# Tuning an antibody against a bacterial glyoxalase-family protein

The target, a bacterial glyoxalase/bleomycin resistance protein/dioxygenase: MKMNPVIHFEMPANDRERMSDFYSGVFGWQMNMMGPDMGNYVIAMTTDSDEKGPKKPRAINGGFFHVTDDNPMKHPSVVIQVEDIKEHNERLK

The starting antibody Fv: VH: EVKLLESGPGLVQPSQTLSLTCTVSGFSLLNYVVSWVRQPPGKGLEWIAAILPNENTKYNSALKSRLSINRDTSKSQVFLKMNSLQTEDTAIYFCTRDENNQPFAYWGPGTMVTVSS VL: DIQMTQSPPSLSASLGDKVTITCQASQDVSNYLAWYQQKPGKAPRQLIRYASTLDLGTPSRFSGSGSGRDFSFSISNVASEDIASYYCLQTYSPRTFGAGTKLEIK

Modelled complex:
């Protein structure tokens, strides 16, 4: 049975500048802040990465979404990778 | 090295559906905004759609009713579908990636789409 | 959706001239306005962000000003390498380009 790993995190942020300064200053994360056209989302790169994701074992990257009174999502979440749907379906047979 | 490469049908007929694929390398779709931009020959730039790392989508409102943007992160691919093609949809279609505070920082070479009967 | 009205659609200038391009937004976009240069056959390049801040590598003869709805972009001492189309881009809401301004040297 194949495991499906966590590959990304999503965290809420009220004050994205203060949050970004904390993680970049304390842990050296690269924090890429998007503009209002992209919902003020913040991309958090925790380690060197390529198209396959983090280059270090067990590392994950993430993002911080802007919390507003209108945004019902106020809790952390994780993103789970699944393998190719076509290949996965063959194994179910 | 960051690369984006568009692929598509080249020639399509009016009223058909356009399907474009952008294959990326050097970065993960979970970490960057990818957009589609088009440019009719000899004319200006028009942003079409974007997909964010958290899968939220943004669309040019004039085109939104005809558009769908999706991705397959495991294959490093972003897809654009545009329904009900007309001749004014003839353009070079570019795949782009944002950088920190710089929209459209990286561009693919573009793929020409001609809508003609 | 925010419309960007860019003018003029084309300019012809002599070397050393100062040229000015304007963009007007259909609603307030604060300072979320960038200027792009597209040389023939090339991908666009951002020159100015936040209406007036020059990007790294942008020559100082380029400038931008404005906020809210009315924005200007200027090139002083126009040079032959400035032959290009220029676009404003608002990024306050779903992003939209102006129609562009083609600069030619006479």
């Amino acid at each position: 049975m194949k495991m499906n790993p966590v590959i990304h995190f999503e965290m809420p942020a009220n004050d994205r500048e203060r949050m970004s300064d904390f993680y970049s200053g304390v842990f050296g994360w690269q924090m890429n802040m998007m503009g209002p056209d992209m919902g003020n989302y913040v991309i958090a790169m925790t380690t060197d990465s390529d198209e396959k994701g983090p280059k270090k074992p067990r590392a994950i990257n993430g993002g911080f979404f802007h919390v507003t009174d209108d945004n019902p999502m106020k809790h952390p979440s994780v993103v789970i990778q699944v393998e190719d749907i076509k290949e996965h379906n063959e194994r179910l047979k | 090295e960051v690369k984006l490469l568009e692929s598509g049908p080249g020639l399509v007929q009016p009223s058909q559906t356009l399907s474009l694929t952008c294959t990326v390398s050097g970065f993960s779709l979970l970490n960057y905004v990818v957009s589609w931009v088009r440019q009719p020959p000899g004319k200006g730039l028009e942003w079409i759609a974007a997909i964010l790392p958290n899968e939220n989508t943004k669309y040019n409102s004039a085109l939104k009713s005809r558009l769908s943007i999706n991705r397959d992160t495991s294959k490093s691919q972003v897809f654009l579908k545009m329904n009900s093609l007309q001749t004014e949809d003839t353009a070079i279609y570019f795949c782009t990636r944002d950088e920190n505070n710089q929209p459209f920082a990286y561009w693919g070479p573009g793929t020409m789409v001609t809508v003609s009967s | 959706d925010i419309q960007m009205t860019q003018s003029p659609p084309s300019l012809s200038a002599s070397l050393g001239d100062k040229v000015t391009i304007t963009c007007q937004a259909s609603q307030d976009v604060s300072n979320y306005l960038a200027w792009y240069q597209q040389k023939p056959g090339k991908a666009p390049r951002q020159l100015i962000r936040y209406a007036s801040t020059l990007d790294l590598g942008t020559p100082s003869r380029f400038s931008g000003s404005g906020s809210g709805r009315d924005f200007s972009f200027s090139i002083s001492n126009v040079a032959s390498e400035d032959i290009a189309s220029y676009y404003c881009l608002q990024t306050y809401s779903p992003r939209t380009f102006g129609a562009g301004t083609k600069l030619e040297i006479k």

The site combines target strand residues, including I7, H8, E10, N32, Y41, I43 and M45, with loops bearing P36, D37, M38, E51 and N61. Antibody residues are marked HC (heavy chain) or LC (light chain) and numbered sequentially along each chain. Nothing here is measured: every structure and every statement about binding comes from computational prediction.

Each design is made from, and compared with, the best one so far, called the working design.

## The D37 loop and CDR-H1

LC R95, in CDR-L3, forms a salt bridge with target D37 and packs against M38. What does LC R95H do?

The mutation is expected to hurt and is dropped. Histidine hydrogen-bonds to D37 and lies against it, but the salt bridge and M38 contact disappear, as does LC T91's hold on D37. A shorter, mostly neutral side chain probably cannot replace arginine's reach and charge.

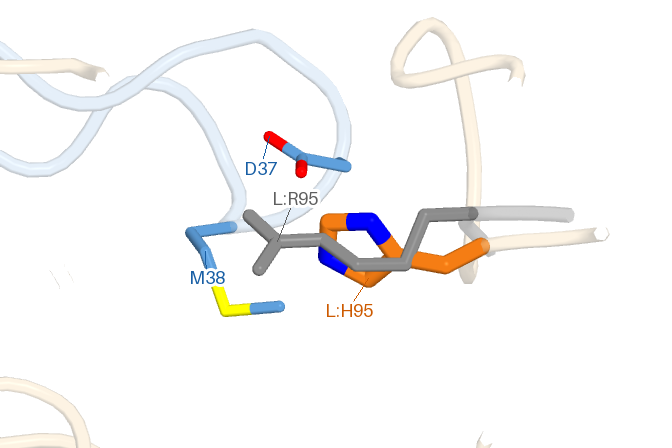
LC R95H beside target D37 and M38, with the old side chain gray, the new one orange and target residues blue. Dashes in these pictures mark polar contacts in a single prediction; the text goes by what most predictions agree on, which may be fewer bonds.

In CDR-L1, LC Y32 rests against target P36. How does LC Y32V compare?

Predicted binding is about the same, so the working design stands. Valine still reaches P36, suggesting that a small nonpolar surface can serve here.

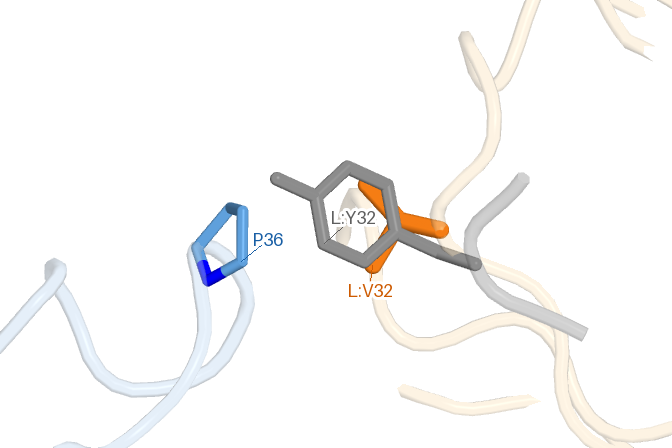
LC Y32V beside target P36.

HC G26, in CDR-H1, hydrogen-bonds through its backbone to target E51. What happens when HC G26N adds a side chain?

No real change is expected, and glycine stays. The hydrogen bond survives, plausibly because asparagine offers the same backbone atoms.

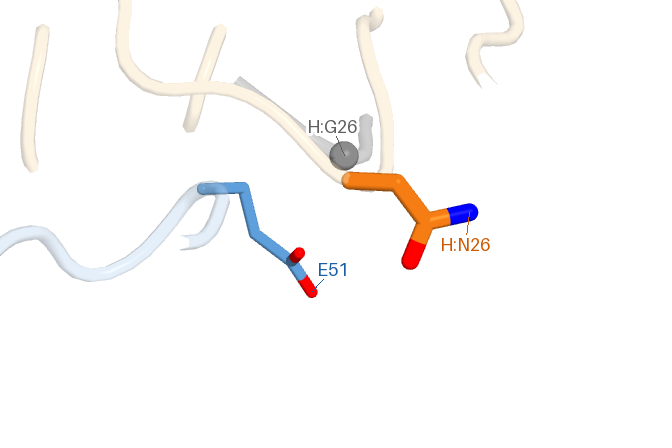
HC G26N beside target E51.

In the same loop, HC F27 grazes target D50 and E51, while HC L30 packs against I7. What follows from HC F27I with HC L30V?

The pair is expected neither to help nor to hurt, and is set aside. Isoleucine remains at the fringe, and valine touches both I7 and H8. Both mutations keep hydrophobic character, which may be enough.

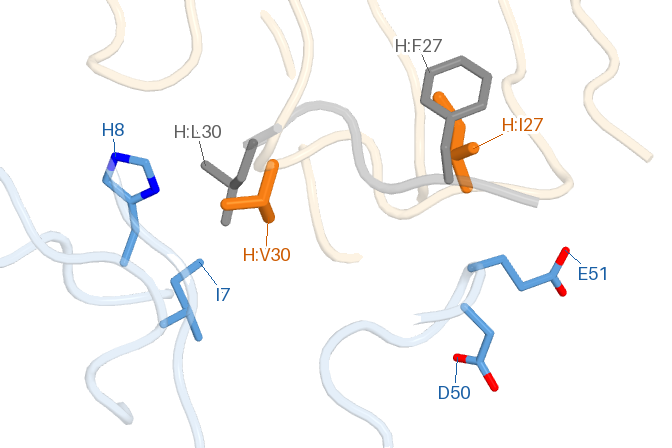
HC L30V and HC F27I near target I7, H8, D50 and E51.

## The light chain and CDR-H3

LC T91 lies against target D37 and shares a backbone hydrogen bond with it, while LC Y32 covers P36. How does LC T91P fare together with LC Y32D?

This combination is expected to hurt and is discarded. Aspartate makes no steady contact and proline only brushes D37, although LC Y92, S93 and R95 gain packing on that loop. Proline lacks a backbone NH, and aspartate is a poor partner for the nonpolar P36, so either could be responsible.

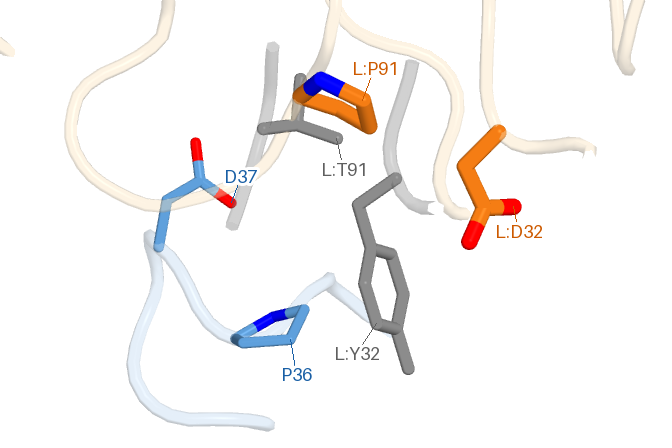
LC T91P and LC Y32D beside target P36 and D37.

HC N100, in CDR-H3, packs against target N32 and hydrogen-bonds to the backbone of M33. What if HC N100Q is paired with LC Y32V, replacing the tyrosine on P36?

Together they are expected to hurt, and neither is kept. Glutamine hardly reaches N32 and loses the M33 bond, valine slips off P36, and LC R95 adds packing on D37. Since LC Y32V alone is neutral, the longer glutamine, or the combination, is the likelier cause.

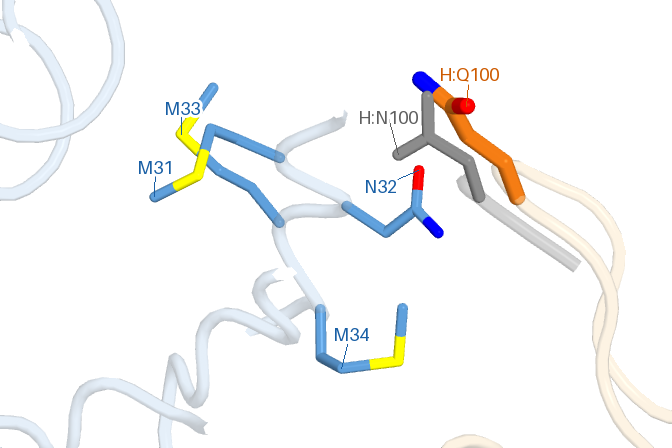
HC N100Q near target M31, N32, M33 and M34.

HC N101 only skims target M33, and LC S93 only skims D37. What comes of HC N101S with LC S93T?

The prediction hardly moves, so the working design is unchanged. Serine's backbone bonds to target N32, while threonine stays peripheral. LC Y92 and R95 gain contacts on the D37 loop, but HC N100 loses its M33 bond, and these shifts may offset each other.

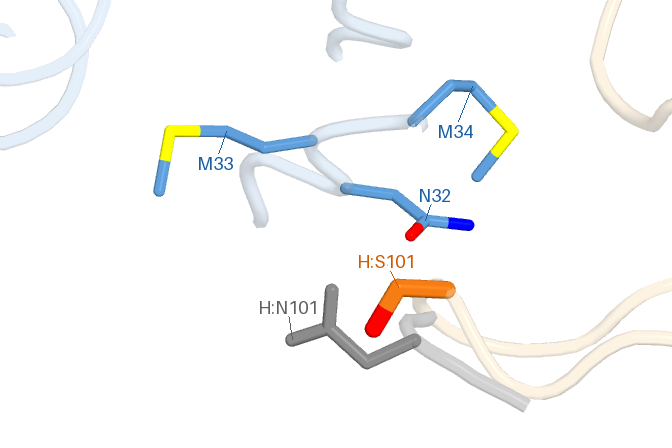
HC N101S near target N32, M33 and M34.

## The target's strands and their surroundings

HC P53, in CDR-H2, sits against target Y41 and I43, whereas LC Y92 lightly brushes P36 and D37. What is the effect of HC P53R plus LC Y92F?

This design is expected to hurt binding badly and is dropped. The antibody no longer has a reliably predicted position on the target. A long, charged arginine on a hydrophobic patch looks more disruptive than a lost hydroxyl, though this pair cannot separate the two.

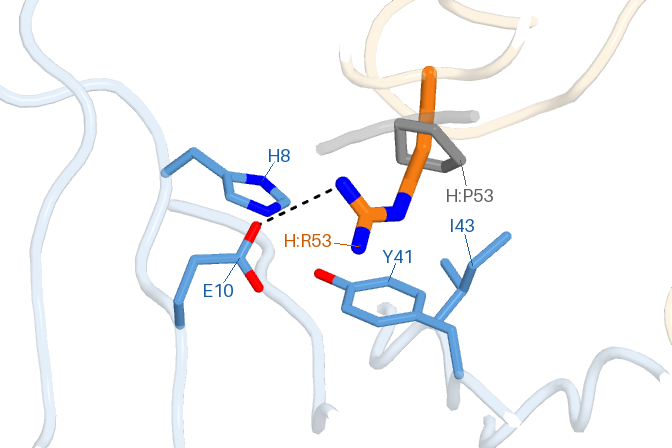
HC P53R near target H8, E10, Y41 and I43.

Consider again HC N100, which contacts target N32 and M33, and HC F27, at the edge of D50 and E51. How do HC N100T and HC F27L perform together?

They are expected to make little difference and are not adopted. Leucine stays marginal, and threonine hydrogen-bonds to N32 in place of M33. A short polar residue can apparently trade one partner for another.

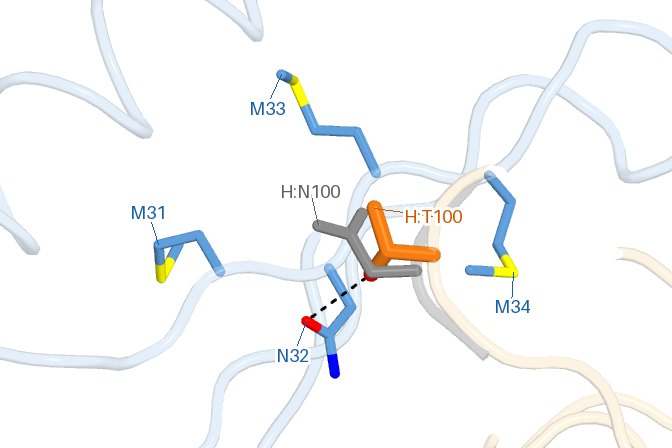
HC N100T near target M31, N32, M33 and M34.

HC N31, in CDR-H1, packs against target M45 and N61. What does the similarly sized but charged HC N31D do?

It is expected to help, and joins the working design. Aspartate keeps both contacts and adds a hydrogen bond to N61, while the backbone of HC L30 gains one to target H8. The carboxylate, a strong acceptor, probably anchors the loop without needing more room.

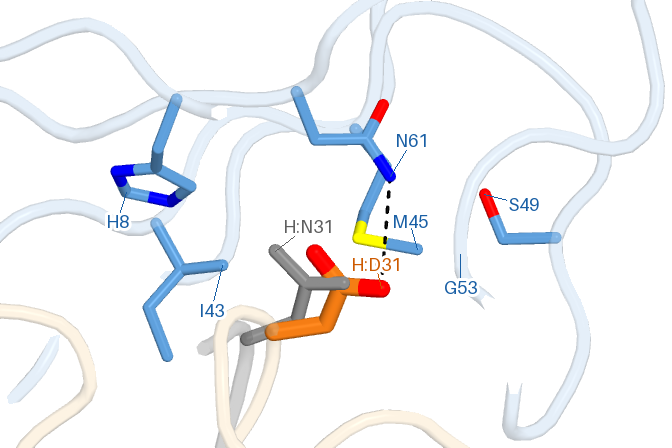
HC N31D among target H8, I43, M45, S49, G53 and N61.

HC N100 still contacts target N32 and the M33 backbone, and LC S93 still grazes D37. What about HC N100P with LC S93H?

The pair is expected to help, so both mutations are carried forward. Proline packs against N32 without the M33 bond, histidine remains at the edge of D37, and LC Y92 settles against P36. The contacts do not clearly explain the gain. Proline may stiffen CDR-H3 in a useful shape, but neither mutation is tested alone.

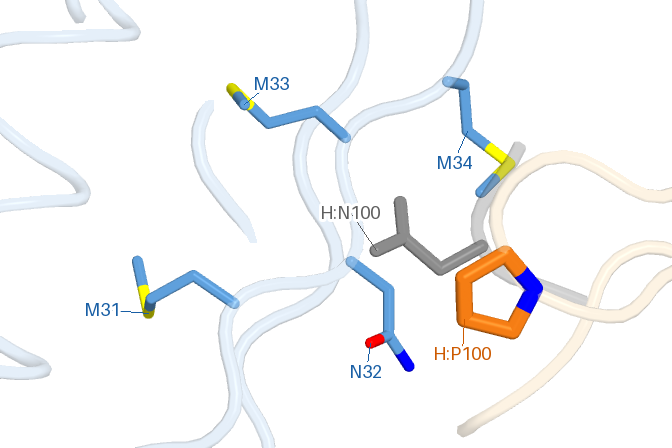
HC N100P near target M31, N32, M33 and M34.

## Around target P36, D37 and Y41

LC Y92 now packs against target P36. What happens when LC Y92G removes its side chain?

Binding is expected to stay about level, and tyrosine is retained. Glycine makes only glancing contact with P36 and D37, so the ring seems to contribute little.

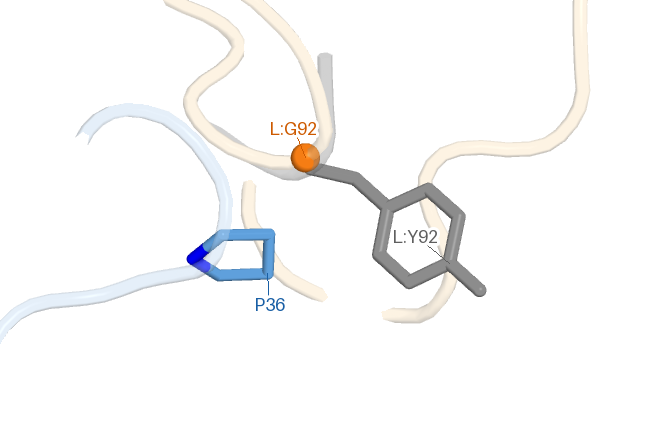
LC Y92G beside target P36.

HC P53 remains against target Y41 and I43. How does the uncharged HC P53Q fare by itself?

A large loss is predicted, and proline stays. As with arginine, no reliable binding arrangement emerges, so charge alone cannot explain both results. Proline's compact nonpolar ring probably fits this patch while also holding CDR-H2 in shape.

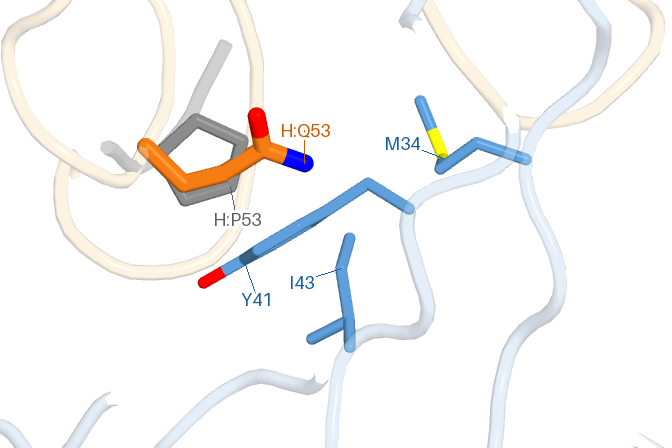
HC P53Q near target M34, Y41 and I43.

In the working design, the neighbouring HC N54 packs against target E10 and Y41. What does HC N54R do here?

Arginine is expected to hurt and is not kept. It forms a salt bridge with E10 and reaches F65, and CDR-H1 gains contacts, yet HC L52 loses its contact with Y41. The larger side chain may disturb the local fit by more than the salt bridge repays.

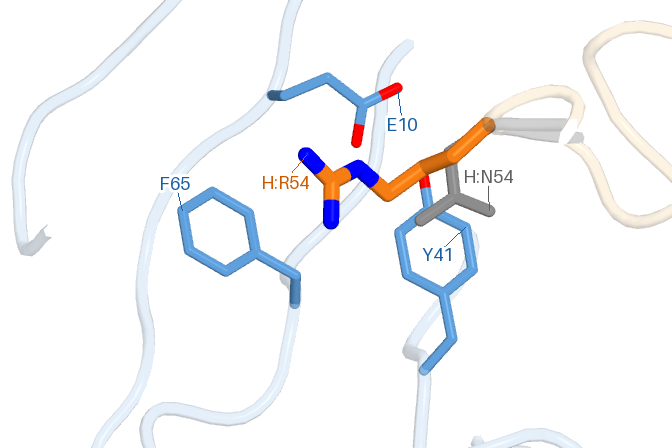
HC N54R near target E10, Y41 and F65.

HC G26 bonds through its backbone to target E51, and LC R95 packs against D37 and M38 while forming its salt bridge. What results from HC G26V with LC R95H?

The two are expected to hurt severely and are discarded. Valine keeps a backbone bond to E51. Histidine touches D37 and M38 and hydrogen-bonds to D37, but the salt bridge and LC T91's contacts vanish again, while LC Y92 gains a backbone bond to D37. Losing arginine probably explains part of the drop. The rest could reflect strain from valine or the changed working design.

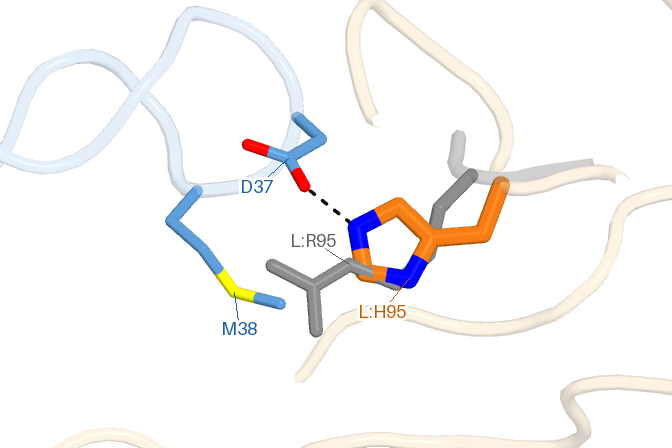
LC R95H beside target D37 and M38.

Returning to HC N54, against target E10 and Y41, how does HC N54Q compare?

This mutation is expected to hurt, so asparagine remains. Glutamine touches the same two residues, leaving the loss unexplained by contacts. Since both longer replacements fare worse, asparagine's length or backbone preferences may matter.

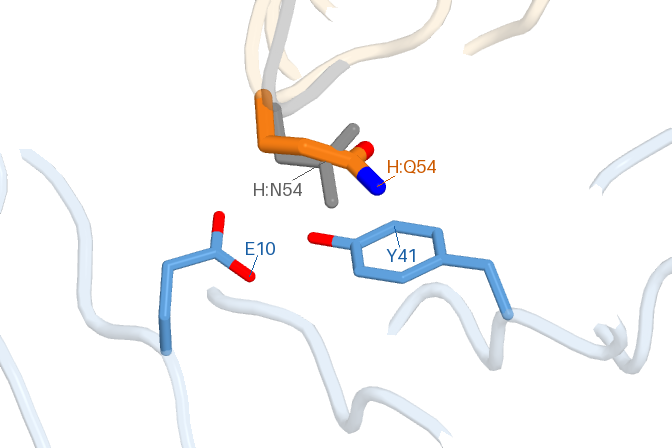
HC N54Q beside target E10 and Y41.

LC H93 sits just at the edge of target D37. What is the effect of LC H93Y?

Little change is expected, and histidine stays. Tyrosine is equally peripheral, suggesting that this position has no particular need for histidine.

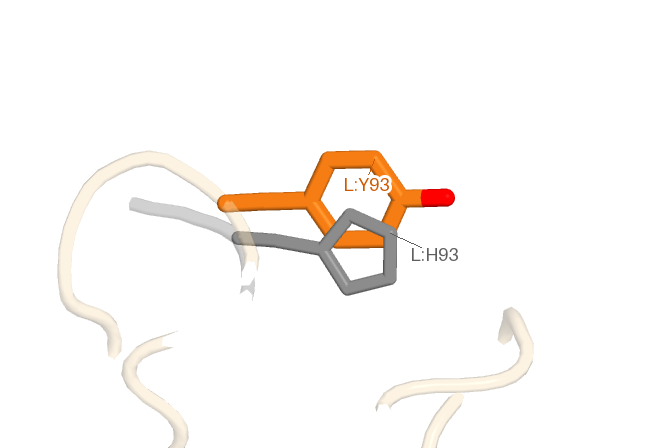
LC H93Y, with no target residue close enough to be drawn.

## What this target wants from a binder

The best design overall carries HC N31D, HC N100P and LC S93H: VH: EVKLLESGPGLVQPSQTLSLTCTVSGFSLLDYVVSWVRQPPGKGLEWIAAILPNENTKYNSALKSRLSINRDTSKSQVFLKMNSLQTEDTAIYFCTRDEPNQPFAYWGPGTMVTVSS VL: DIQMTQSPPSLSASLGDKVTITCQASQDVSNYLAWYQQKPGKAPRQLIRYASTLDLGTPSRFSGSGSGRDFSFSISNVASEDIASYYCLQTYHPRTFGAGTKLEIK

It is predicted to bind far better than the starting antibody, and its interface is modelled with confidence.

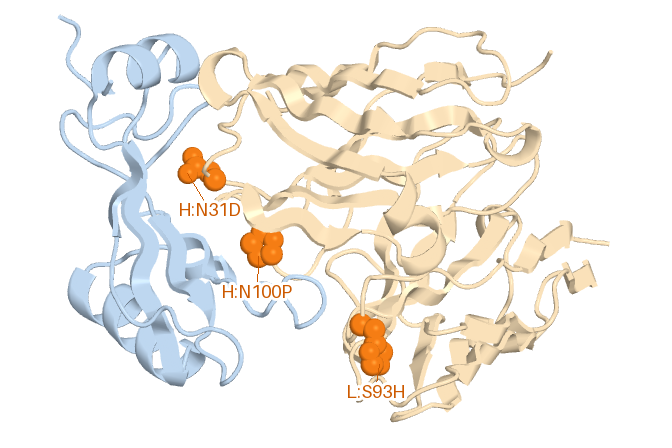
The final complex, with the target pale blue, the binder pale orange and side chains that differ from the start shown as orange spheres.

The predictions favor compact side chains against the target's strands: proline at HC 53 on Y41 and I43, asparagine at HC 54 beside E10, and aspartate at HC 31, packing on M45 and bonding to N61. Proline at HC 100 suits N32, though its benefit is seen only alongside LC S93H.

On the D37 loop, they favor arginine at LC 95 for the salt bridge, with LC T91 supplying a backbone hydrogen bond. HC A50, L52 and K58 surround target M38 but are untested. HC 27, HC 30, HC 101, LC 92 and LC 93 appear more forgiving, and LC 32 accepts valine as a single mutation.

The predictions argue against long polar residues at HC 53, longer side chains at HC 54, histidine at LC 95, and LC T91P combined with LC Y32D. A new salt bridge or extra contact is not enough by itself: it appears to pay only when the surrounding fit is preserved.